# Mutating an antibody Fv against a Rhodobacterales arsenate reductase

The starting design is an antibody Fv whose heavy CDR3 lies across the loops and helices of its target, an arsenate reductase from Rhodobacterales. Structures and binding changes alike are computed for predicted interfaces, and none is measured. Numbering runs sequentially along each chain.

Target: MIIYGLKTCDTCRKAAKALPGAVLRDVREAAVPQPILRAAHQQFGAALVNTRSTTWRTIPEDSRGGDPLELIAQYPAVMKRPLIDAGGTFYLGWGKDVQAALL

Starting design: VH: QVQLVESGGGSVQPGRSLRLSCEASGFTFSLYDMHWVRQPPGKGLEWVSSIQGVDGSTAYADSVKGRFTISRDNARNSLYLQMNSLRLEDTAFYYCAKDEYDDDISTVYIDYWGQGTLVTVSS VL: QSVLTQPPSASGTPGQRVTISCSGSSSDTDLDSVYWYQQLPGTAPKLLIYRDDKRASGVPDRFSGSRSGTSASLAISGLRSEDEADYYCAAFDADNAGAGVFGTGTKVTVL

Heavy CDR3 contacts target Thr8 to Asp10 and Asn50 to Thr55, and forms salt bridges with target Arg28 and Arg57. Heavy CDR1 rests against target Arg57, while light CDR1 meets target Asp10, Lys14 and Lys17. Each round mutates the template, the best design so far, and is compared with it.

## Round 1: heavy Y32F, Y101E, S106L; light D95E

Predicted binding by this variant trails that of the template by far. No reliable pose emerges. In CDR3, heavy Y101E removes a ring that lies against target Arg52 and Ser53 and hydrogen-bonds to Asn50, while S106L removes a hydroxyl partner for target Arg81. Either loss could matter, but neither is isolated.

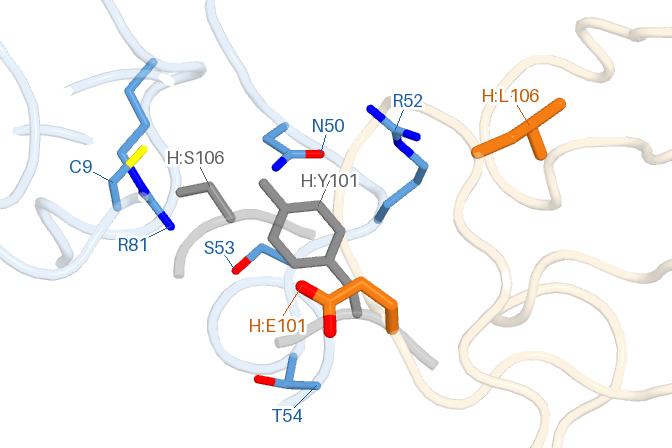
Heavy Y101E and S106L overlaid on the template pose near target Asn50, Arg52 and Arg81, with old side chains gray, new ones orange and target residues blue. Only one of the repeated predictions is pictured each time, with dashes for its possible hydrogen bonds; the text follows the consensus of the predictions, so the two can differ.

## Round 2: light A94D

The light A94D variant is predicted to bind the target better. This CDR3 position keeps its backbone hydrogen bond to target Arg52 and adds a salt bridge to it, a likely source of the gain. Neighboring light Asp95 also gains contacts with target Trp94 and Gly95. The variant becomes the template.

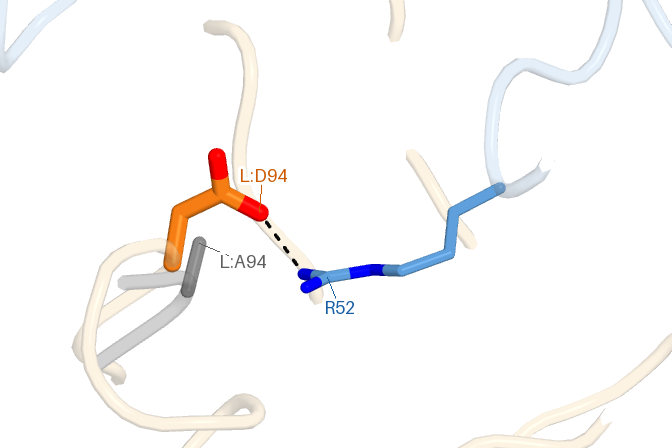
Light A94D beside target Arg52.

## Round 3: heavy Y32I, Y101D, D103P, D104R

On a first pass, these mutations seem to hurt predicted binding badly. The variant cannot be placed with confidence. Proline cannot reproduce the side-chain hydrogen bonds of heavy Asp103 to target Ser53, Thr54 and Thr55, and D104R puts a positive charge where an acid pairs with target Arg28. Both plausibly contribute, as may the lost tyrosines.

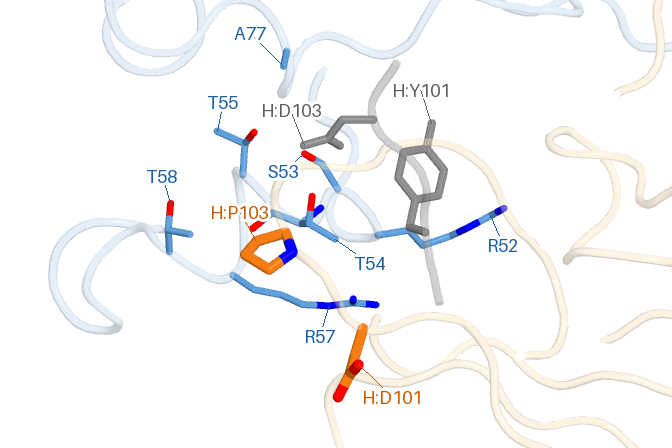
Heavy D103P and Y101D overlaid on the template pose near target Arg52, Ser53, Thr54 and Thr55.

## Round 4: heavy D104T

In mutant heavy D104T, computed target binding is greatly diminished. Threonine keeps the backbone hydrogen bond to target Thr8 and packs against it, but loses the salt bridge to target Arg28 and the main-chain bond to Cys9. Light Asp94 also loses its backbone bond to target Arg52. This single mutation suggests that the carboxylate anchors the loop in a way a neutral hydroxyl cannot.

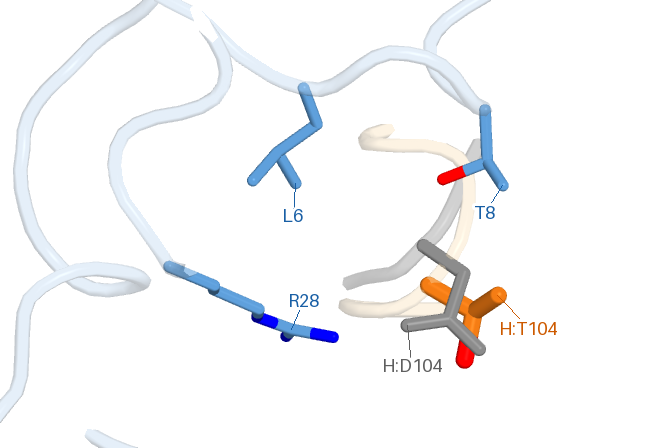
Heavy D104T with target Leu6, Thr8 and Arg28.

## Round 5: heavy D33E, V54K, D103T, S106D

The predicted affinity of this variant is severely compromised. Its pose is uncertain, so only the original contacts offer clues. Heavy D103T removes the carboxylate that grips target Ser53 to Thr55, V54K brings positive charge to a small CDR2 contact with target Thr51, and D33E lengthens a partner of target Arg52. Their effects cannot be separated from that of S106D.

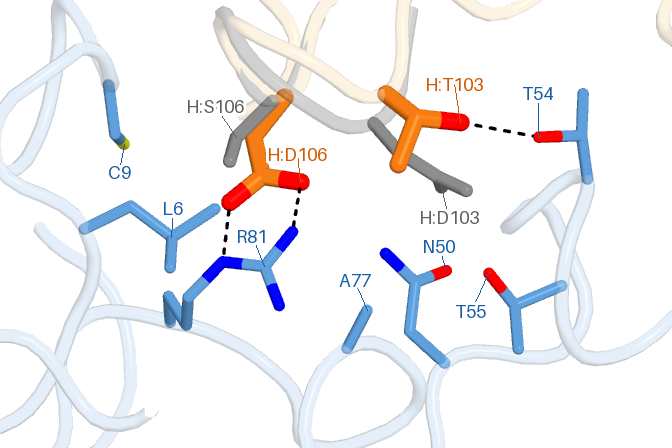
Heavy D103T and S106D near target Thr54, Thr55 and Arg81.

## Round 6: heavy Y32S; light D94A, D95E

Modelled binding by this variant falls short of the template's. Heavy Ser32 no longer reaches target Arg57, and light Ala94 gives up both bonds to target Arg52. Light Glu95 keeps the hydrogen bond to target Trp94 and now touches Thr11. Reversing the round 2 mutation probably explains part of the decline.

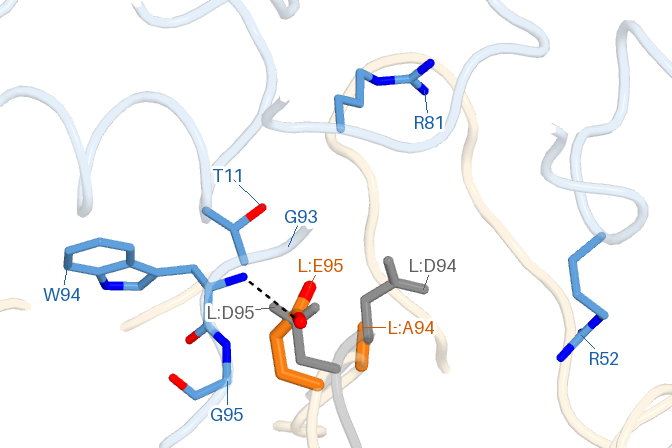
Light D95E and D94A with target Thr11, Arg52 and Trp94.

## Round 7: heavy Y32F

The heavy Y32F variant is expected to bind about as well as the template. Phenylalanine lies against target Arg57 as tyrosine does, suggesting that the ring suffices for this CDR1 contact. The template keeps tyrosine.

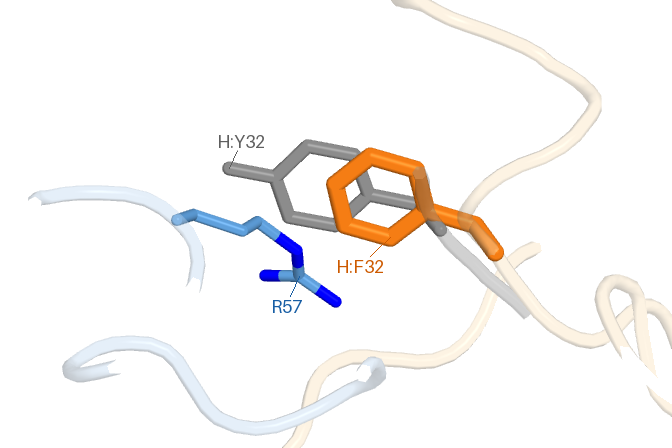
Heavy Y32F beside target Arg57.

## Round 8: light D30R, L31M, D94Q

Together, light D30R, L31M and D94Q appear to hurt predicted binding substantially. No dependable pose is found. D30R turns the CDR1 partner of target Lys17 into a like charge, and D94Q neutralizes the partner of target Arg52, so poorer charge matching is a reasonable inference. Light Leu31 has no stable contact to lose.

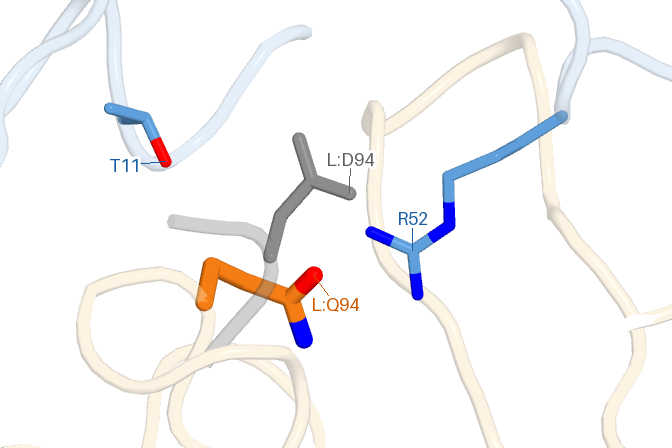
Light D94Q with target Thr11 and Arg52.

## Round 9: heavy I105T, S106D; light F92Q

With these mutations, computed target binding is enhanced. Heavy Asp106 stays against target Cys9 and replaces serine's hydrogen bond to target Arg81 with a salt bridge. Heavy Thr105 retains the main-chain bond to target Asp10, while light position 92 makes no lasting contact before or after.

The surroundings shift too. Heavy Glu100 gains a hydrogen bond to target Thr54, and heavy Thr107 meets target Asp10. Light Asp94 trades target Arg52 for Lys14, and light Asp95 loses its bond to target Trp94. The Arg81 pairing is an attractive explanation, but S106D is not isolated and also occurs in the unfavorable round 5 combination. All three mutations enter the template.

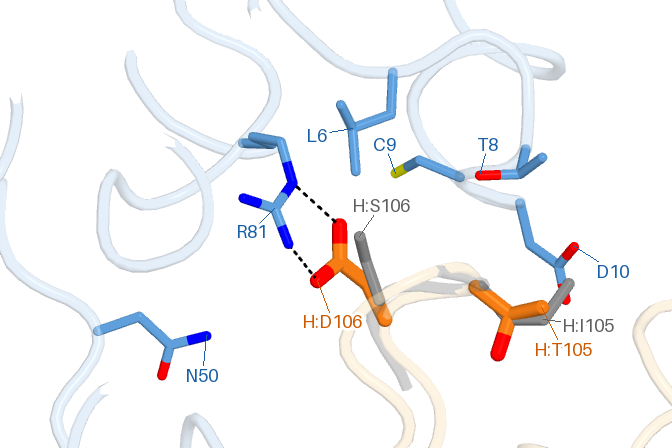
Heavy S106D and I105T with target Cys9, Asp10 and Arg81.

## Round 10: heavy Y32H, T105V; light S33A

Predicted affinity for this combination is compromised. Heavy Val105 loses the main-chain bond to target Asp10, light Ala33 lacks the hydroxyl that binds the same residue, and heavy Thr107 moves off it. New bonds from heavy His32 to target Arg57 and from light framework Arg67 to target Asp10 apparently do not compensate.

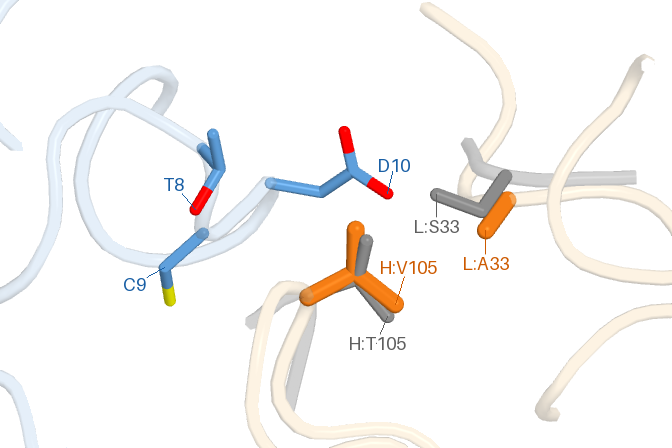
Heavy T105V and light S33A with target Thr8, Cys9 and Asp10.

## Round 11: heavy Y32F, Q52R; light A99P

Predicted binding by this variant resembles that of the template. Heavy Phe32 again rests on target Arg57. In CDR2, heavy Arg52 keeps glutamine's packing against target Arg52 despite the like charges. Light position 99 stays clear of the target, and heavy Glu100 loses its bond to target Thr54. The template is unchanged.

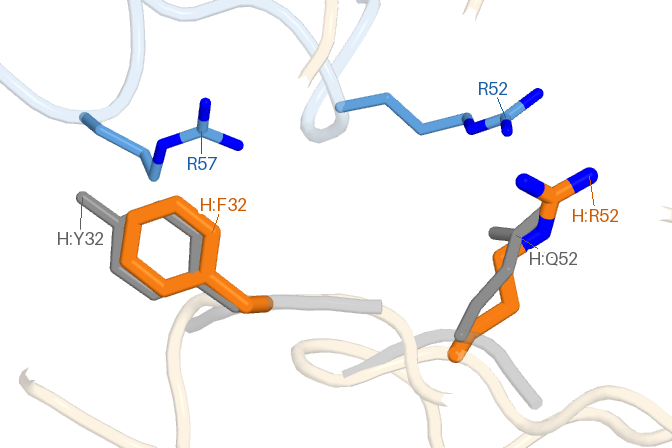
Heavy Q52R and Y32F with target Arg52 and Arg57.

## Round 12: heavy D104H, V108Y; light S33Y

This variant is predicted to bind the target far worse. It yields no trustworthy pose. Heavy D104H removes the acid facing target Arg28, echoing round 4. Tyrosines may also crowd the interface at light 33, beside target Asp10, and at heavy 108, where valine only grazes target Arg52.

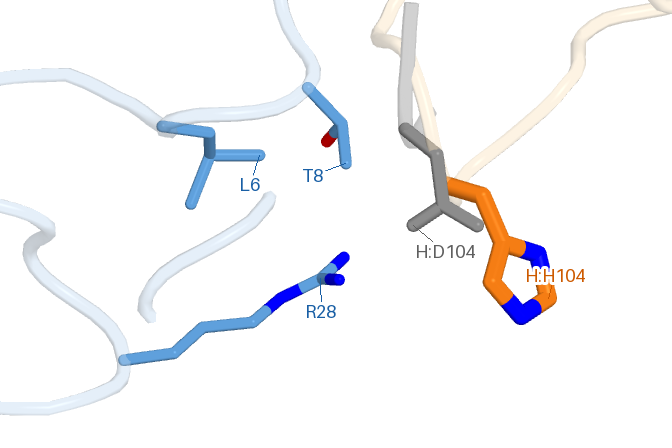
Heavy D104H overlaid on the template pose near target Leu6, Thr8 and Arg28.

## Round 13: heavy D33T, Q52R, D99E; light N96D

At first look, these mutations seem to help predicted binding. The salt bridge to target Arg52 passes from heavy position 33 in CDR1 to Glu99 in CDR3, whose extra methylene plausibly supplies the reach that aspartate lacks. Heavy Arg52 packs against the same arginine, and light Asp96 has no persistent contact. Heavy Asp103 leaves target Ser53 and settles against Thr55. No mutation can be credited alone, and all four enter the template.

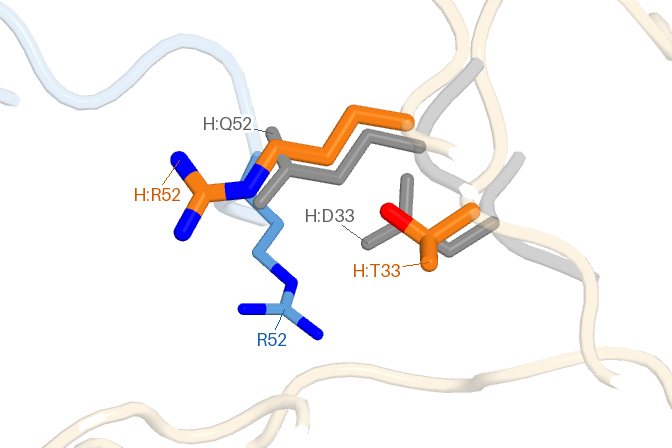
Heavy Q52R and D33T around target Arg52.

## Round 14: heavy D103N; light D32M, S33A, D95I

In this mutant, modelled target binding is diminished. Heavy Asn103 still hydrogen-bonds to target Thr54 and Thr55, but loses the bonds to their backbone and to target Arg81. An amide may suit those backbone donors less than a carboxylate does. Light Met32 exchanges a salt bridge to target Lys14 for packing, light Ala33 loses the side-chain bond to target Asp10, and light Ile95 leaves target Trp94. The cost may be shared.

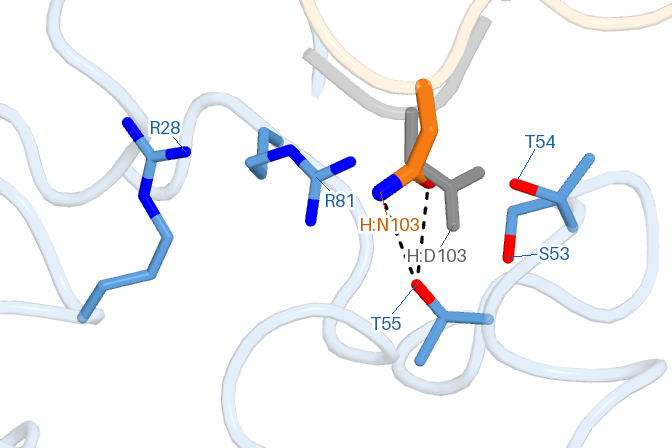
Heavy D103N with target Thr54, Thr55 and Arg81.

## Round 15: heavy D103L, D104Y, D106Y; light A97D

Expected affinity for this combination is heavily compromised. No convincing pose results. Bulky neutral side chains replace the heavy CDR3 acids that engage target Thr54, Thr55, Arg28 and Arg81, probably sacrificing both charge pairing and fit. Light Ala97 only brushes target Arg52, so its role is unclear.

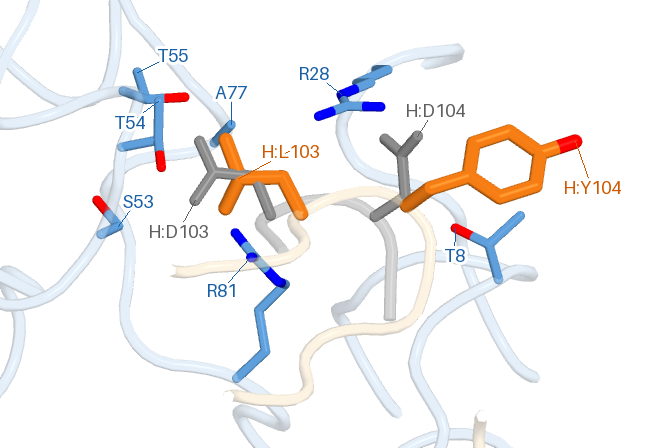
Heavy D103L and D104Y overlaid on the template pose near target Arg28, Thr54 and Thr55.

## Round 16: heavy L31Q, Y32K, D106N; light D95N

Computed binding by this variant lags far behind the template's. Its placement is unresolved. Heavy Y32K puts a positive charge beside target Arg57, and D106N neutralizes the partner of target Arg81, either of which could be costly. Heavy L31Q and light D95N also alter residues that rest against target Arg57 and Arg64, and Trp94, respectively.

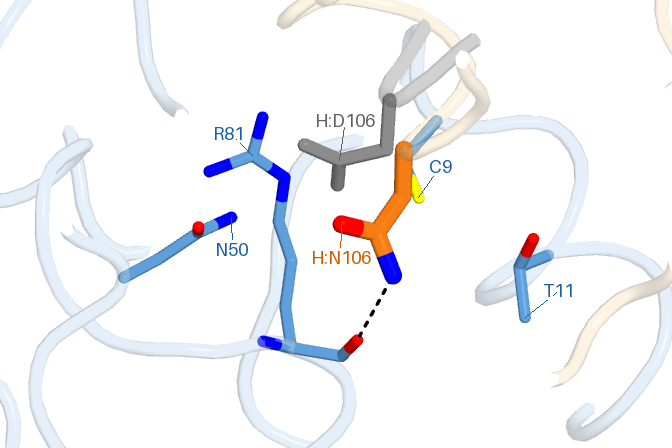
Heavy D106N with target Cys9, Asn50 and Arg81.

## Round 17: heavy Y101F, T105I; light D32W, S33R

This variant is expected to bind the target much worse. Heavy Phe101 keeps its packing but loses the hydrogen bond to target Asn50, and light Trp32 forfeits the salt bridge to target Lys14. Light Arg33 pairs with target Asp10, but loses serine's hydrogen bonds and approaches the like charge of target Arg13. Heavy Ile105 keeps its main-chain bond and adds packing on target Asp10, while light Asp96 gains a salt bridge to target Lys80. The polar losses apparently outweigh these gains.

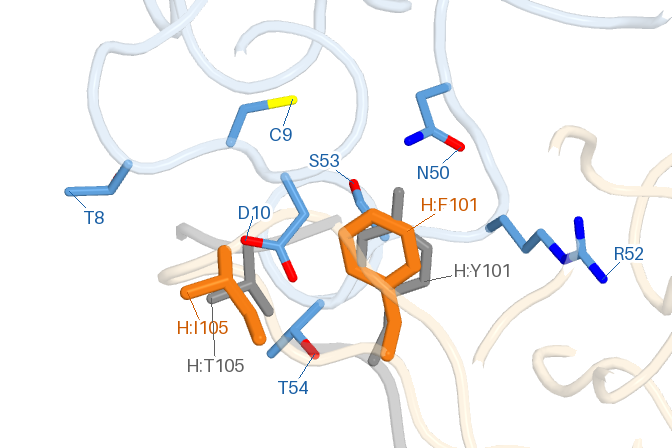
Heavy Y101F and T105I with target Asp10, Asn50 and Arg52.

## The final design and what the target favors

The best design is the round 13 variant, which has a confidently modelled interface and is predicted to bind far better than the start. It carries heavy D33T, Q52R, D99E, I105T and S106D, with light F92Q, A94D and N96D.

Final design: VH: QVQLVESGGGSVQPGRSLRLSCEASGFTFSLYTMHWVRQPPGKGLEWVSSIRGVDGSTAYADSVKGRFTISRDNARNSLYLQMNSLRLEDTAFYYCAKEEYDDDTDTVYIDYWGQGTLVTVSS VL: QSVLTQPPSASGTPGQRVTISCSGSSSDTDLDSVYWYQQLPGTAPKLLIYRDDKRASGVPDRFSGSRSGTSASLAISGLRSEDEADYYCAAQDDDDAGAGVFGTGTKVTVL

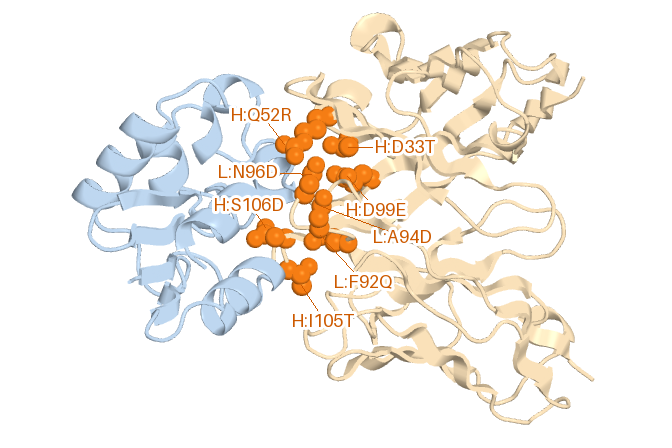
The final complex, with the target pale blue, the binder pale orange and side chains that differ from the start as orange spheres.

The predictions favor an acidic heavy CDR3 against this arginine-rich surface. The clearest case is heavy Asp104 facing target Arg28. Evidence from combined mutations supports heavy Asp103 at target Thr54 and Thr55, Asp106 at target Arg81 and Glu99 at target Arg52. Heavy Glu100, never varied, pairs with target Arg57.

Around this core, the favored designs keep heavy Tyr101, with its hydroxyl toward target Asn50, and an aromatic ring at heavy 32, where phenylalanine also serves. They retain light Asp30 and Asp32 opposite target Lys17 and Lys14, while light Ser33 and the backbone of heavy 105 hold target Asp10. Light Asp94 helps when introduced, although its contacts do not persist in the final model.

The predictions disfavor neutralizing or reversing the interface acids, replacing small polar residues with bulky ones, and giving up the hydrogen bonds to target Asp10.